# Nanobody variants against an Apple domain-containing protein

The target is an Apple domain-containing protein from Mameliella.

Target sequence: MKRFSTLAAAALICFSAPAFAEDAPEKCWQSAVSTILSNDNDNHTGYATCLAACEADEACAAWNFRPHSFDSSMAGHCQLLGDVYKTEASDRAFCGKIAR

Starting nanobody, numbered sequentially like the target and not by an antibody scheme: EVQLVESGGGLVQPGGSLTLSCAASGFTFSYAYMAWYRQAPGKKRELVAGIYSNGNTFYMDSVKGRFTISRDNAKNSVYLQMNSLRAEDTAVYYCATVLTEGGLVRFVWGQGTLVTVSS

Co-folded model of the target and the binder:
């Protein structure tokens, strides 16, 4: 099953919706058991830099990215987690766990 | 099996230009996010530029206006045009993508190509 075939109706997402329908991450949001490492609302306009920030931090187990709700070209919300309690589907966000 | 093979590195003087290439195989390239990272001696690997499957790009601040990432889906290739090179751009450059398996995101790396900027 191609996980981004529906999400990768890709170009439409940059203009018509706050979420990316891209090739890699699931559309989801994850909650922590106890460890939220950071919330960054200033430096990420797409999921790729958020997941890169998680990969670069050895304490980071998972990442969440919600595009800016008003204008997806503006910085969205990148949240890095040290642990994951629950993953829930979300039309407005992307998430993933880093395999190390 | 997924493979990423970089080429185009070399020795260049400050102010010079190089084009890096990355040939990809073993996955559906047209759907994939592709990126260039670099690692200078004694430093952590850092994200340089990325290109989404829809063609949208982003760059680290220090390379904006000098580097251009592009992709050619017909050739399963991603490129990094590097202009106005500086000594601090000296590094091993890695092509990267991410694969998702059951909710896990795994980075896949090439072997790297060395860029040396020196007078």
């Amino acid at each position: 099953m191609k996980r981004f075939s529906t999400l990768a109706a890709a170009a439409l997402i940059c203009f018509s919706a706050p979420a990316f329908a891209e090739d890699a991450p699931e559309k989801c949001w994850q909650s922590a058991v106890s460890t939220i490492l950071s919330n960054d609302n200033d430096n990420h306009t797409g999921y790729a830099t958020c997941l890169a920030a998680c990969e670069a931090d050895e304490a980071c187990a998972a990442w969440n990215f919600r595009p800016h709700s008003f204008d997806s070209s503006m910085a969205g919300h990148c949240q890095l987690l040290g642990d994951v309690y629950k993953t829930e589907a979300s039309d407005r966000a992307f998430c993933g766990k880093i395999a190390r | 099996e997924v493979q990423l093979v970089e080429s185009g590195g070399g020795l260049v003087q400050p102010g010079g230009s190089l084009t890096l290439s990355c040939a990809a195989s073993g996955f559906t390239f047209s759907y994939a996010y592709m990126a260039w990272y670099r690692q200078a001696p004694g430093k952590k690997r850092e994200l340089v530029a990325g290109i989404y499957s829809n063609g949208n790009t982003f760059y680290m601040d220090s390379v904006k206006g000098r580097f251009t990432i592009s992709r050619d889906n017909a050739k399963n290739s991603v490129y990094l045009q590097m202009n106005s090179l500086r000594a601090e751009d000296t590094a091993v450059y890695y092509c990267a993508t991410v694969l998702t398996e059951g909710g896990l995101v795994r980075f896949v790396w090439g072997q790297g190509t060395l860029v040396t900027v020196s007078s």

All structures and binding outcomes here are computed, and none is measured.

## Round 1

What do A32N in the binder's CDR1 and V105S in its CDR3 do together?

Prediction: Modelled binding is weaker, so the starting design remains the reference, the best so far. The pose shifts, bringing N32 against target D23 while binder S53 loses that contact. S105 keeps valine's backbone hydrogen bonds to target K97 and A99. Neither swap can be blamed alone.

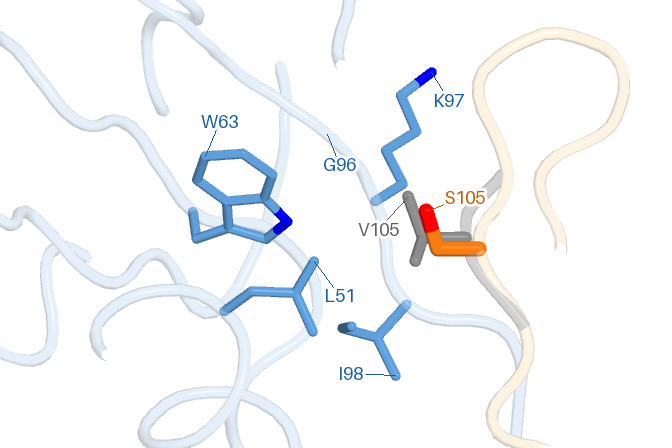
V105S beside target L51, W63 and K97, with the old side chain gray, the new one orange and target residues blue. Dashes in these pictures mark polar contacts in a single prediction; the description keeps to bonds found in a majority of the models.

## Round 2

What if the binder loses one hydroxyl through Y31F and gains another through F107Y?

Prediction: Predicted affinity falls sharply, and both swaps are dropped. In the reference, Y31 grazes target D23 and F107 rests against L51 and E55 on a target helix. The variant cannot be placed reliably, so its contacts offer no explanation.

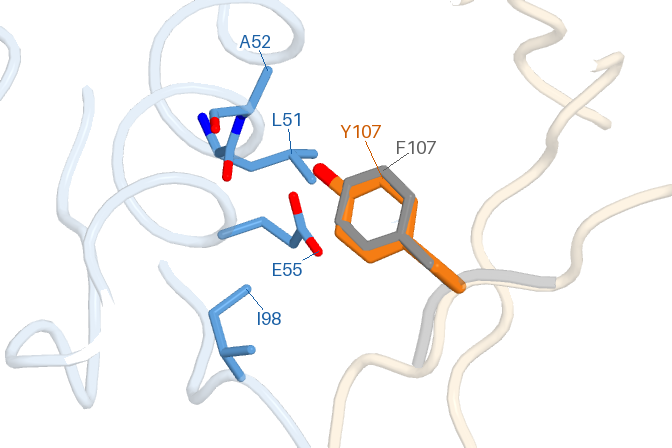
F107Y, overlaid on the reference pose, near target L51 and E55.

## Round 3

How does the binder fare with A32N alone?

Prediction: Predicted affinity is about unchanged, and A32 stays. Asparagine, like alanine, only brushes target D23, while binder S53 again loses its contact there. This points to V105S, alone or in combination, as the likely cost in round 1.

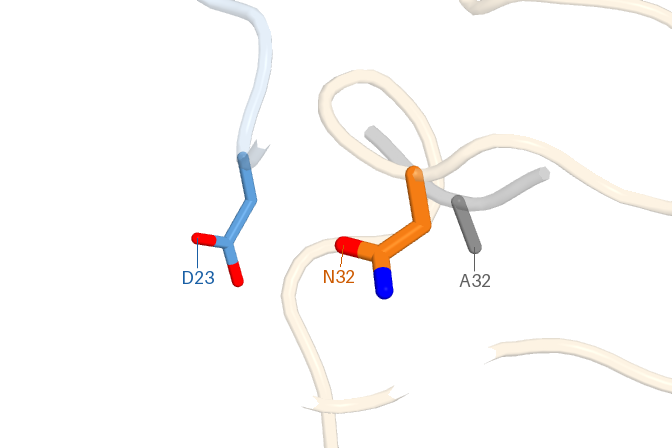
A32N beside target D23.

## Round 4

What comes of pairing Y31N with E101S in the binder?

Prediction: The variant is predicted to bind more tightly and becomes the reference. N31 stays peripheral, skimming target E22 as well as D23. E101 has no stable partner, whereas S101 lies against target F20, and binder L104 gains contact with target A99. A small, neutral side chain may suit this aromatic and acidic target loop better than glutamate, though the swaps are not tested separately.

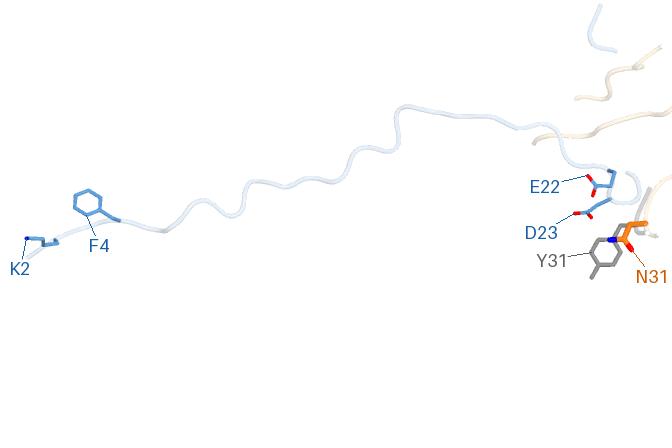
Y31N near target E22 and D23.

## Round 5

How does the binder respond to A32N with F107W?

Prediction: The modelled interaction gets much weaker, and neither swap is kept. In the reference, A32 just reaches target E22 and F107 meets target L51 and E55; the variant has no dependable pose. Since A32N alone is neutral in round 3, the bulky tryptophan is the likelier cause.

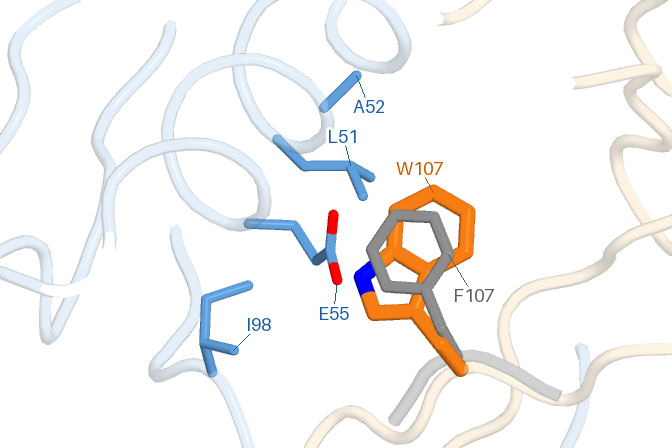
F107W, superimposed on the reference pose, by target L51, A52 and E55.

## Round 6

Does removing a ring from the binder's CDR1 with F27S matter?

Prediction: Predicted affinity decreases, so F27 stays. Neither side chain holds a steady contact with the target, leaving the loss unexplained by the interface. Phenylalanine may support the shape of CDR1.

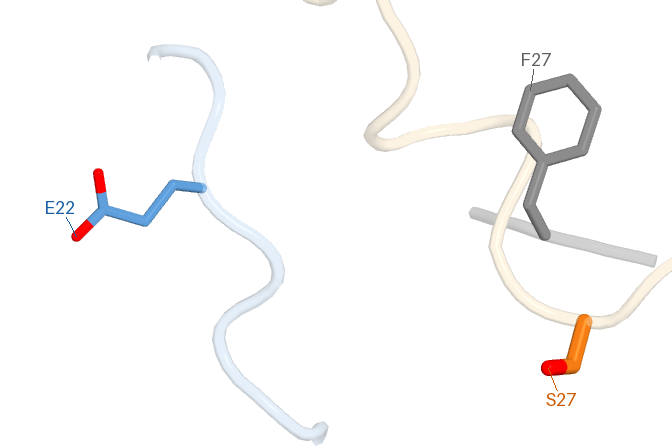
F27S near target E22.

## Round 7

What happens when the binder takes A32D and V105P?

Prediction: The pair is predicted to weaken binding greatly and is set aside, with no reliable pose emerging. In the reference, V105 touches target L51 and forms backbone hydrogen bonds with target K97 and A99. Proline lacks the amide hydrogen that such pairing uses, while aspartate puts a negative charge where A32 grazes target E22. Either could hurt.

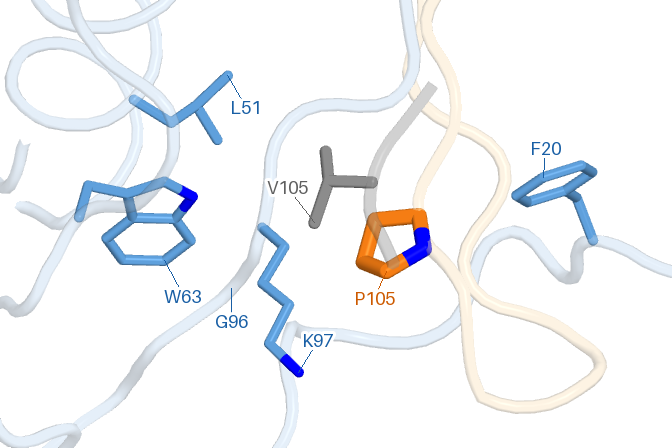
V105P, laid onto the reference pose, near target L51, W63 and K97.

## Round 8

How do the smaller, polar side chains of F58T and L99S affect the binder?

Prediction: Predicted affinity falls steeply, and the reference stands. F58 in CDR2 covers target A48 and T49, but threonine scarcely reaches T49. L99 lies against target F20 and A21, but serine only skims F20. Binder F27 gains contact with target F20, and binder V105 with target I98, apparently too little to replace two hydrophobic patches.

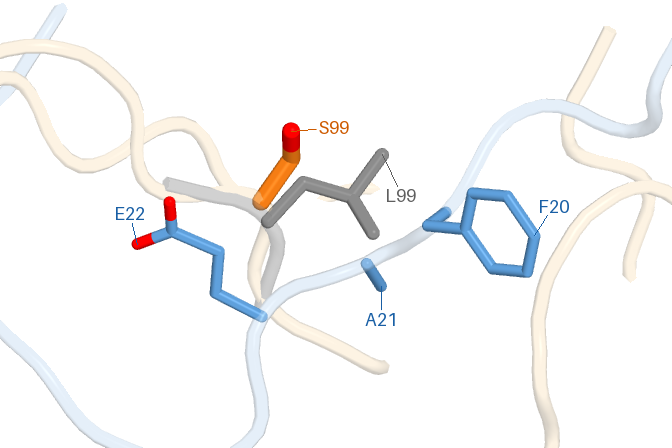
L99S beside target F20, A21 and E22.

## Round 9

What do the neighboring binder swaps R106V and F107W do?

Prediction: This variant is predicted to bind far more weakly and is discarded. In the reference, R106 contacts target A99 and F107 contacts target L51 and E55; the variant's placement is uncertain. Both variants carrying W107 fare badly, suggesting that it crowds the helix, although neither isolates it.

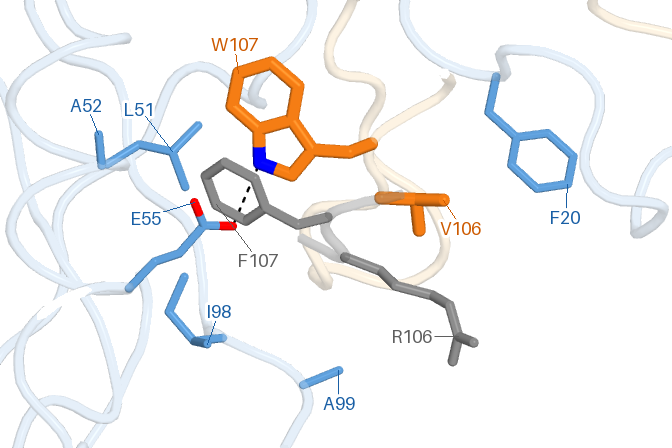
R106V and F107W with target F20, L51, E55 and A99.

## Round 10

What does F107Y do to the binder by itself?

Prediction: Predicted affinity rises, and Y107 joins the reference. Tyrosine keeps phenylalanine's contacts with target L51 and E55. A ring with a polar tip plausibly suits a site that pairs leucine with glutamate. The loss in round 2 may therefore reflect Y31F or the different background.

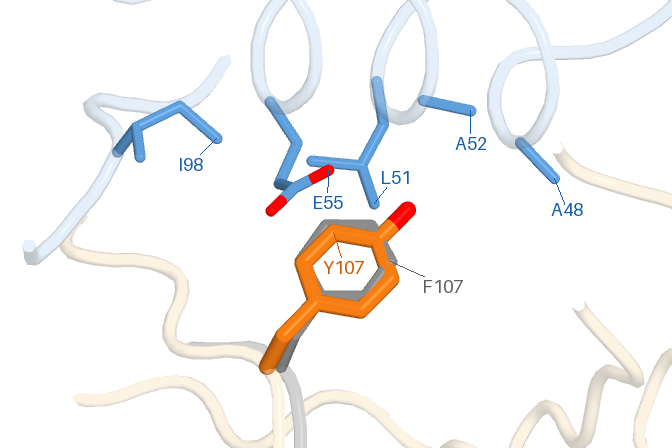
F107Y beside target L51, A52 and E55.

## Round 11

How does V105S fare as the binder's only swap?

Prediction: The modelled interaction gets weaker, so V105 is retained. Serine preserves the backbone bonds to target K97 and A99 but gives up valine's contact with target L51. A salt bridge from binder R45 to target E55 also disappears. Position 105 seems to need a nonpolar side chain as well as backbone pairing.

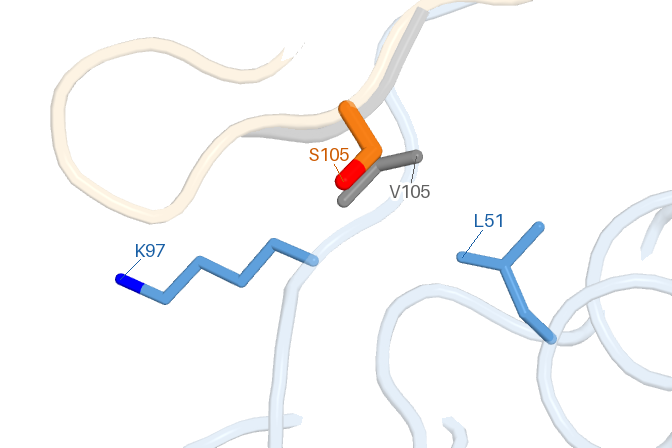
V105S near target L51 and K97, with the earlier binder laid onto the new pose.

## Round 12

What follows from enlarging two binder side chains with L104F and V105M?

Prediction: Predicted affinity holds about level, and the reference is unchanged. F104 keeps leucine's contact with target K97 and adds target A99. M105 retains valine's interactions and extends to target W63 and G96. Binder Y33 and Y52 also reach target D23, while the binder's R45 salt bridge is lost. Larger nonpolar residues appear to fit, but the extra contacts bring no net gain.

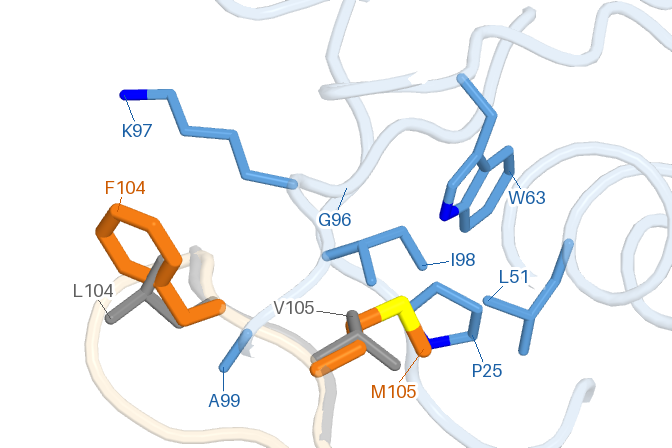
L104F and V105M among target L51, W63, G96, K97 and A99.

## Round 13

Where do R106W and Y107H leave the binder?

Prediction: Predicted affinity decreases greatly, and neither swap carries forward. W106 touches target A99 as arginine does. H107 hydrogen-bonds to target E55 but loses tyrosine's contact with target L51, and binder R45 loses its salt bridge. The new bond may be poor compensation for nonpolar contact, though W106 could contribute too.

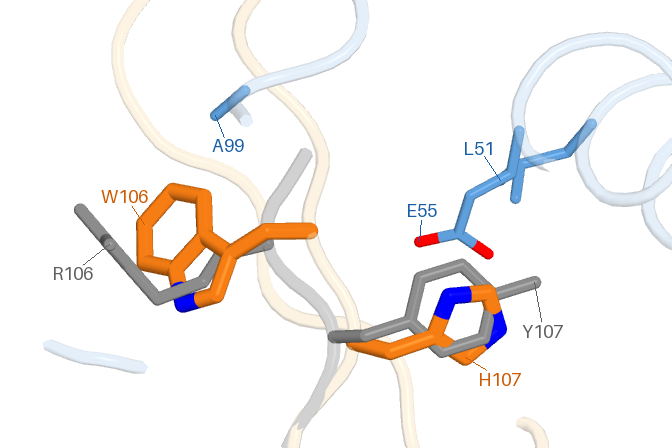
R106W and Y107H near target L51, E55 and A99, with the earlier binder overlaid on the new pose.

## Round 14

What is the effect of N31Y together with V98I in the binder?

Prediction: The modelled interaction gets stronger, making this the reference. Isoleucine, one carbon larger than valine, keeps contact with target L51 and also reaches target P25. Where N31 brushes target D23, Y31 settles against target E22, which also gains contact with binder F27 and hydrogen bonds with binder T28. Either swap could supply the gain. The binder's R45 salt bridge is lost here too, so it appears dispensable.

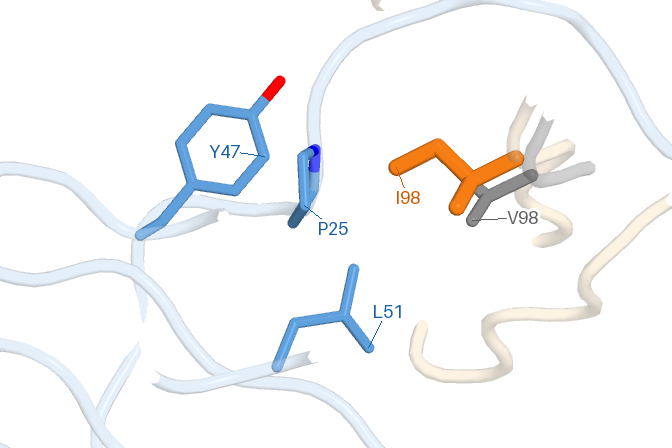
V98I among target P25, Y47 and L51.

## Round 15

What if Y107F now removes a hydroxyl from the binder?

Prediction: The swap is predicted to weaken binding, and Y107 stays. Phenylalanine still meets target L51 and E55, but binder F27 loses its contact with target E22 and binder T28 its hydrogen bonds there. The local contacts do not explain that change in CDR1, but the preference for tyrosine agrees with round 10.

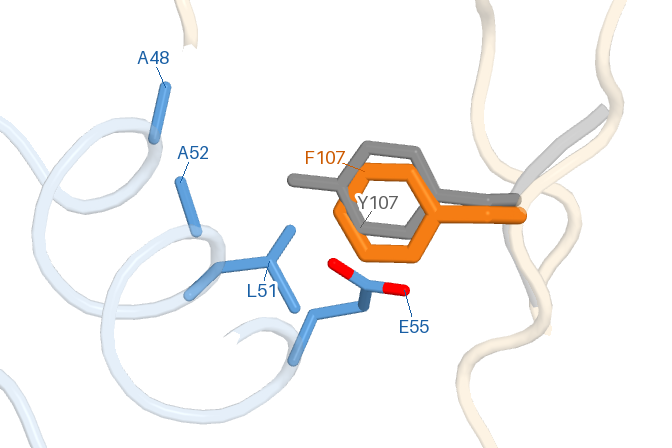
Y107F beside target L51, A52 and E55.

## Round 16

How does Y52P in the binder's CDR2 play out?

Prediction: Modelled binding is far weaker, so Y52 is kept. Tyrosine lies against target Y47 and A48 and hydrogen-bonds to the latter's backbone. The variant yields no trustworthy pose; proline probably removes these interactions and may also distort the loop.

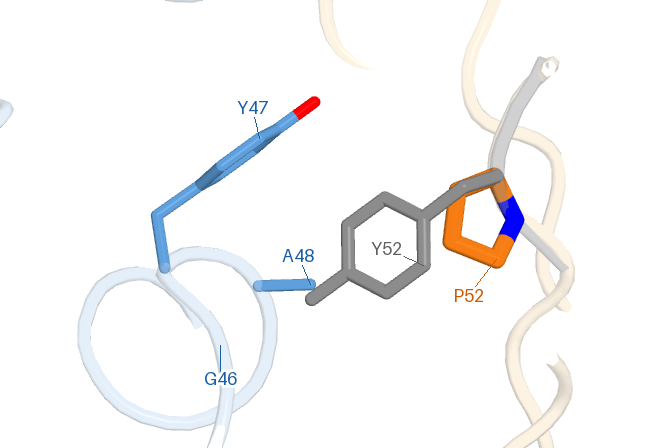
Y52P, placed on the reference pose, near target G46, Y47 and A48.

## Round 17

What does the binder make of Y52V combined with L99Y?

Prediction: Predicted affinity falls a long way, and both swaps are rejected. The variant cannot be positioned with confidence. Valine probably cannot reproduce Y52's interactions with target Y47 and A48, while tyrosine may be too large where L99 fits against target F20, A21 and E22. Their separate effects are unknown.

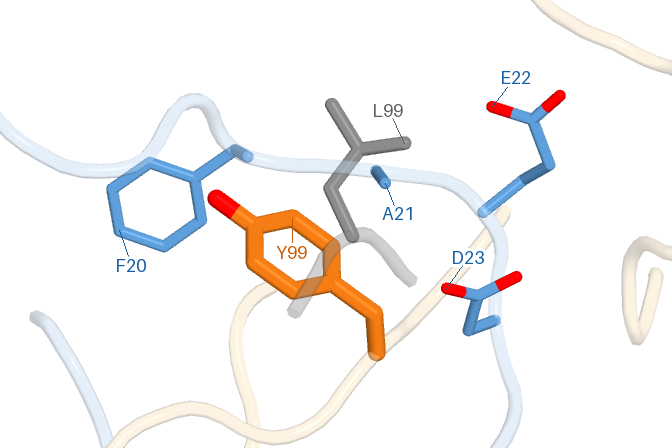
L99Y, overlaid on the reference pose, beside target F20, A21 and E22.

## What this target wants from a binder

The best design is that of round 14, which differs from the start by V98I, E101S and F107Y. It is predicted to bind far more tightly than the start, with a confidently modelled interface.

Final sequence: EVQLVESGGGLVQPGGSLTLSCAASGFTFSYAYMAWYRQAPGKKRELVAGIYSNGNTFYMDSVKGRFTISRDNAKNSVYLQMNSLRAEDTAVYYCATILTSGGLVRYVWGQGTLVTVSS

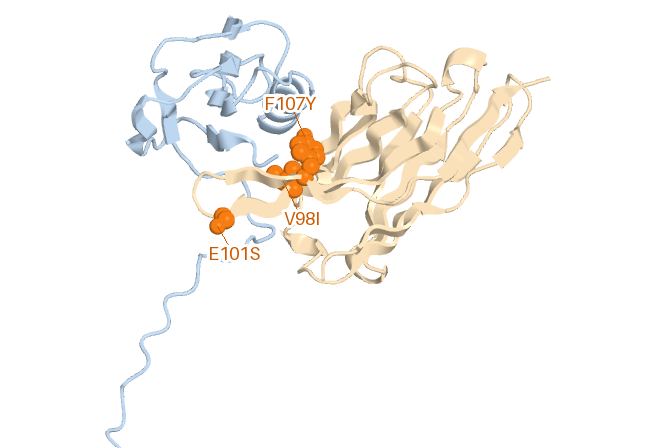
The final complex, with the target pale blue, the binder pale orange and side chains that differ from the start as orange spheres.

The predictions favor a CDR3 that surrounds target L51 with nonpolar surface from binder I98, V105 and Y107. Single swaps support tyrosine over phenylalanine at 107 and valine over serine at 105, where methionine also seems tolerated. Binder G103 and V105 pair through their backbones with target K97, and V105 also with target A99.

Along the target loop from P18 to D23, the favored binder offers leucine at 99, hydrogen bonds from T100 and a small, neutral serine at 101, while its F27, T28 and Y31 gather around target E22. The binder's aromatic Y33, Y52 and F58, with framework L47, cover the target helix around A48 and T49.

The predictions argue against proline at binder position 52 and serine at 27 or 105. With less certainty, because they appear only in paired swaps, they also disfavor proline at 105, tryptophan or histidine at 107, and small polar residues at 58 and 99.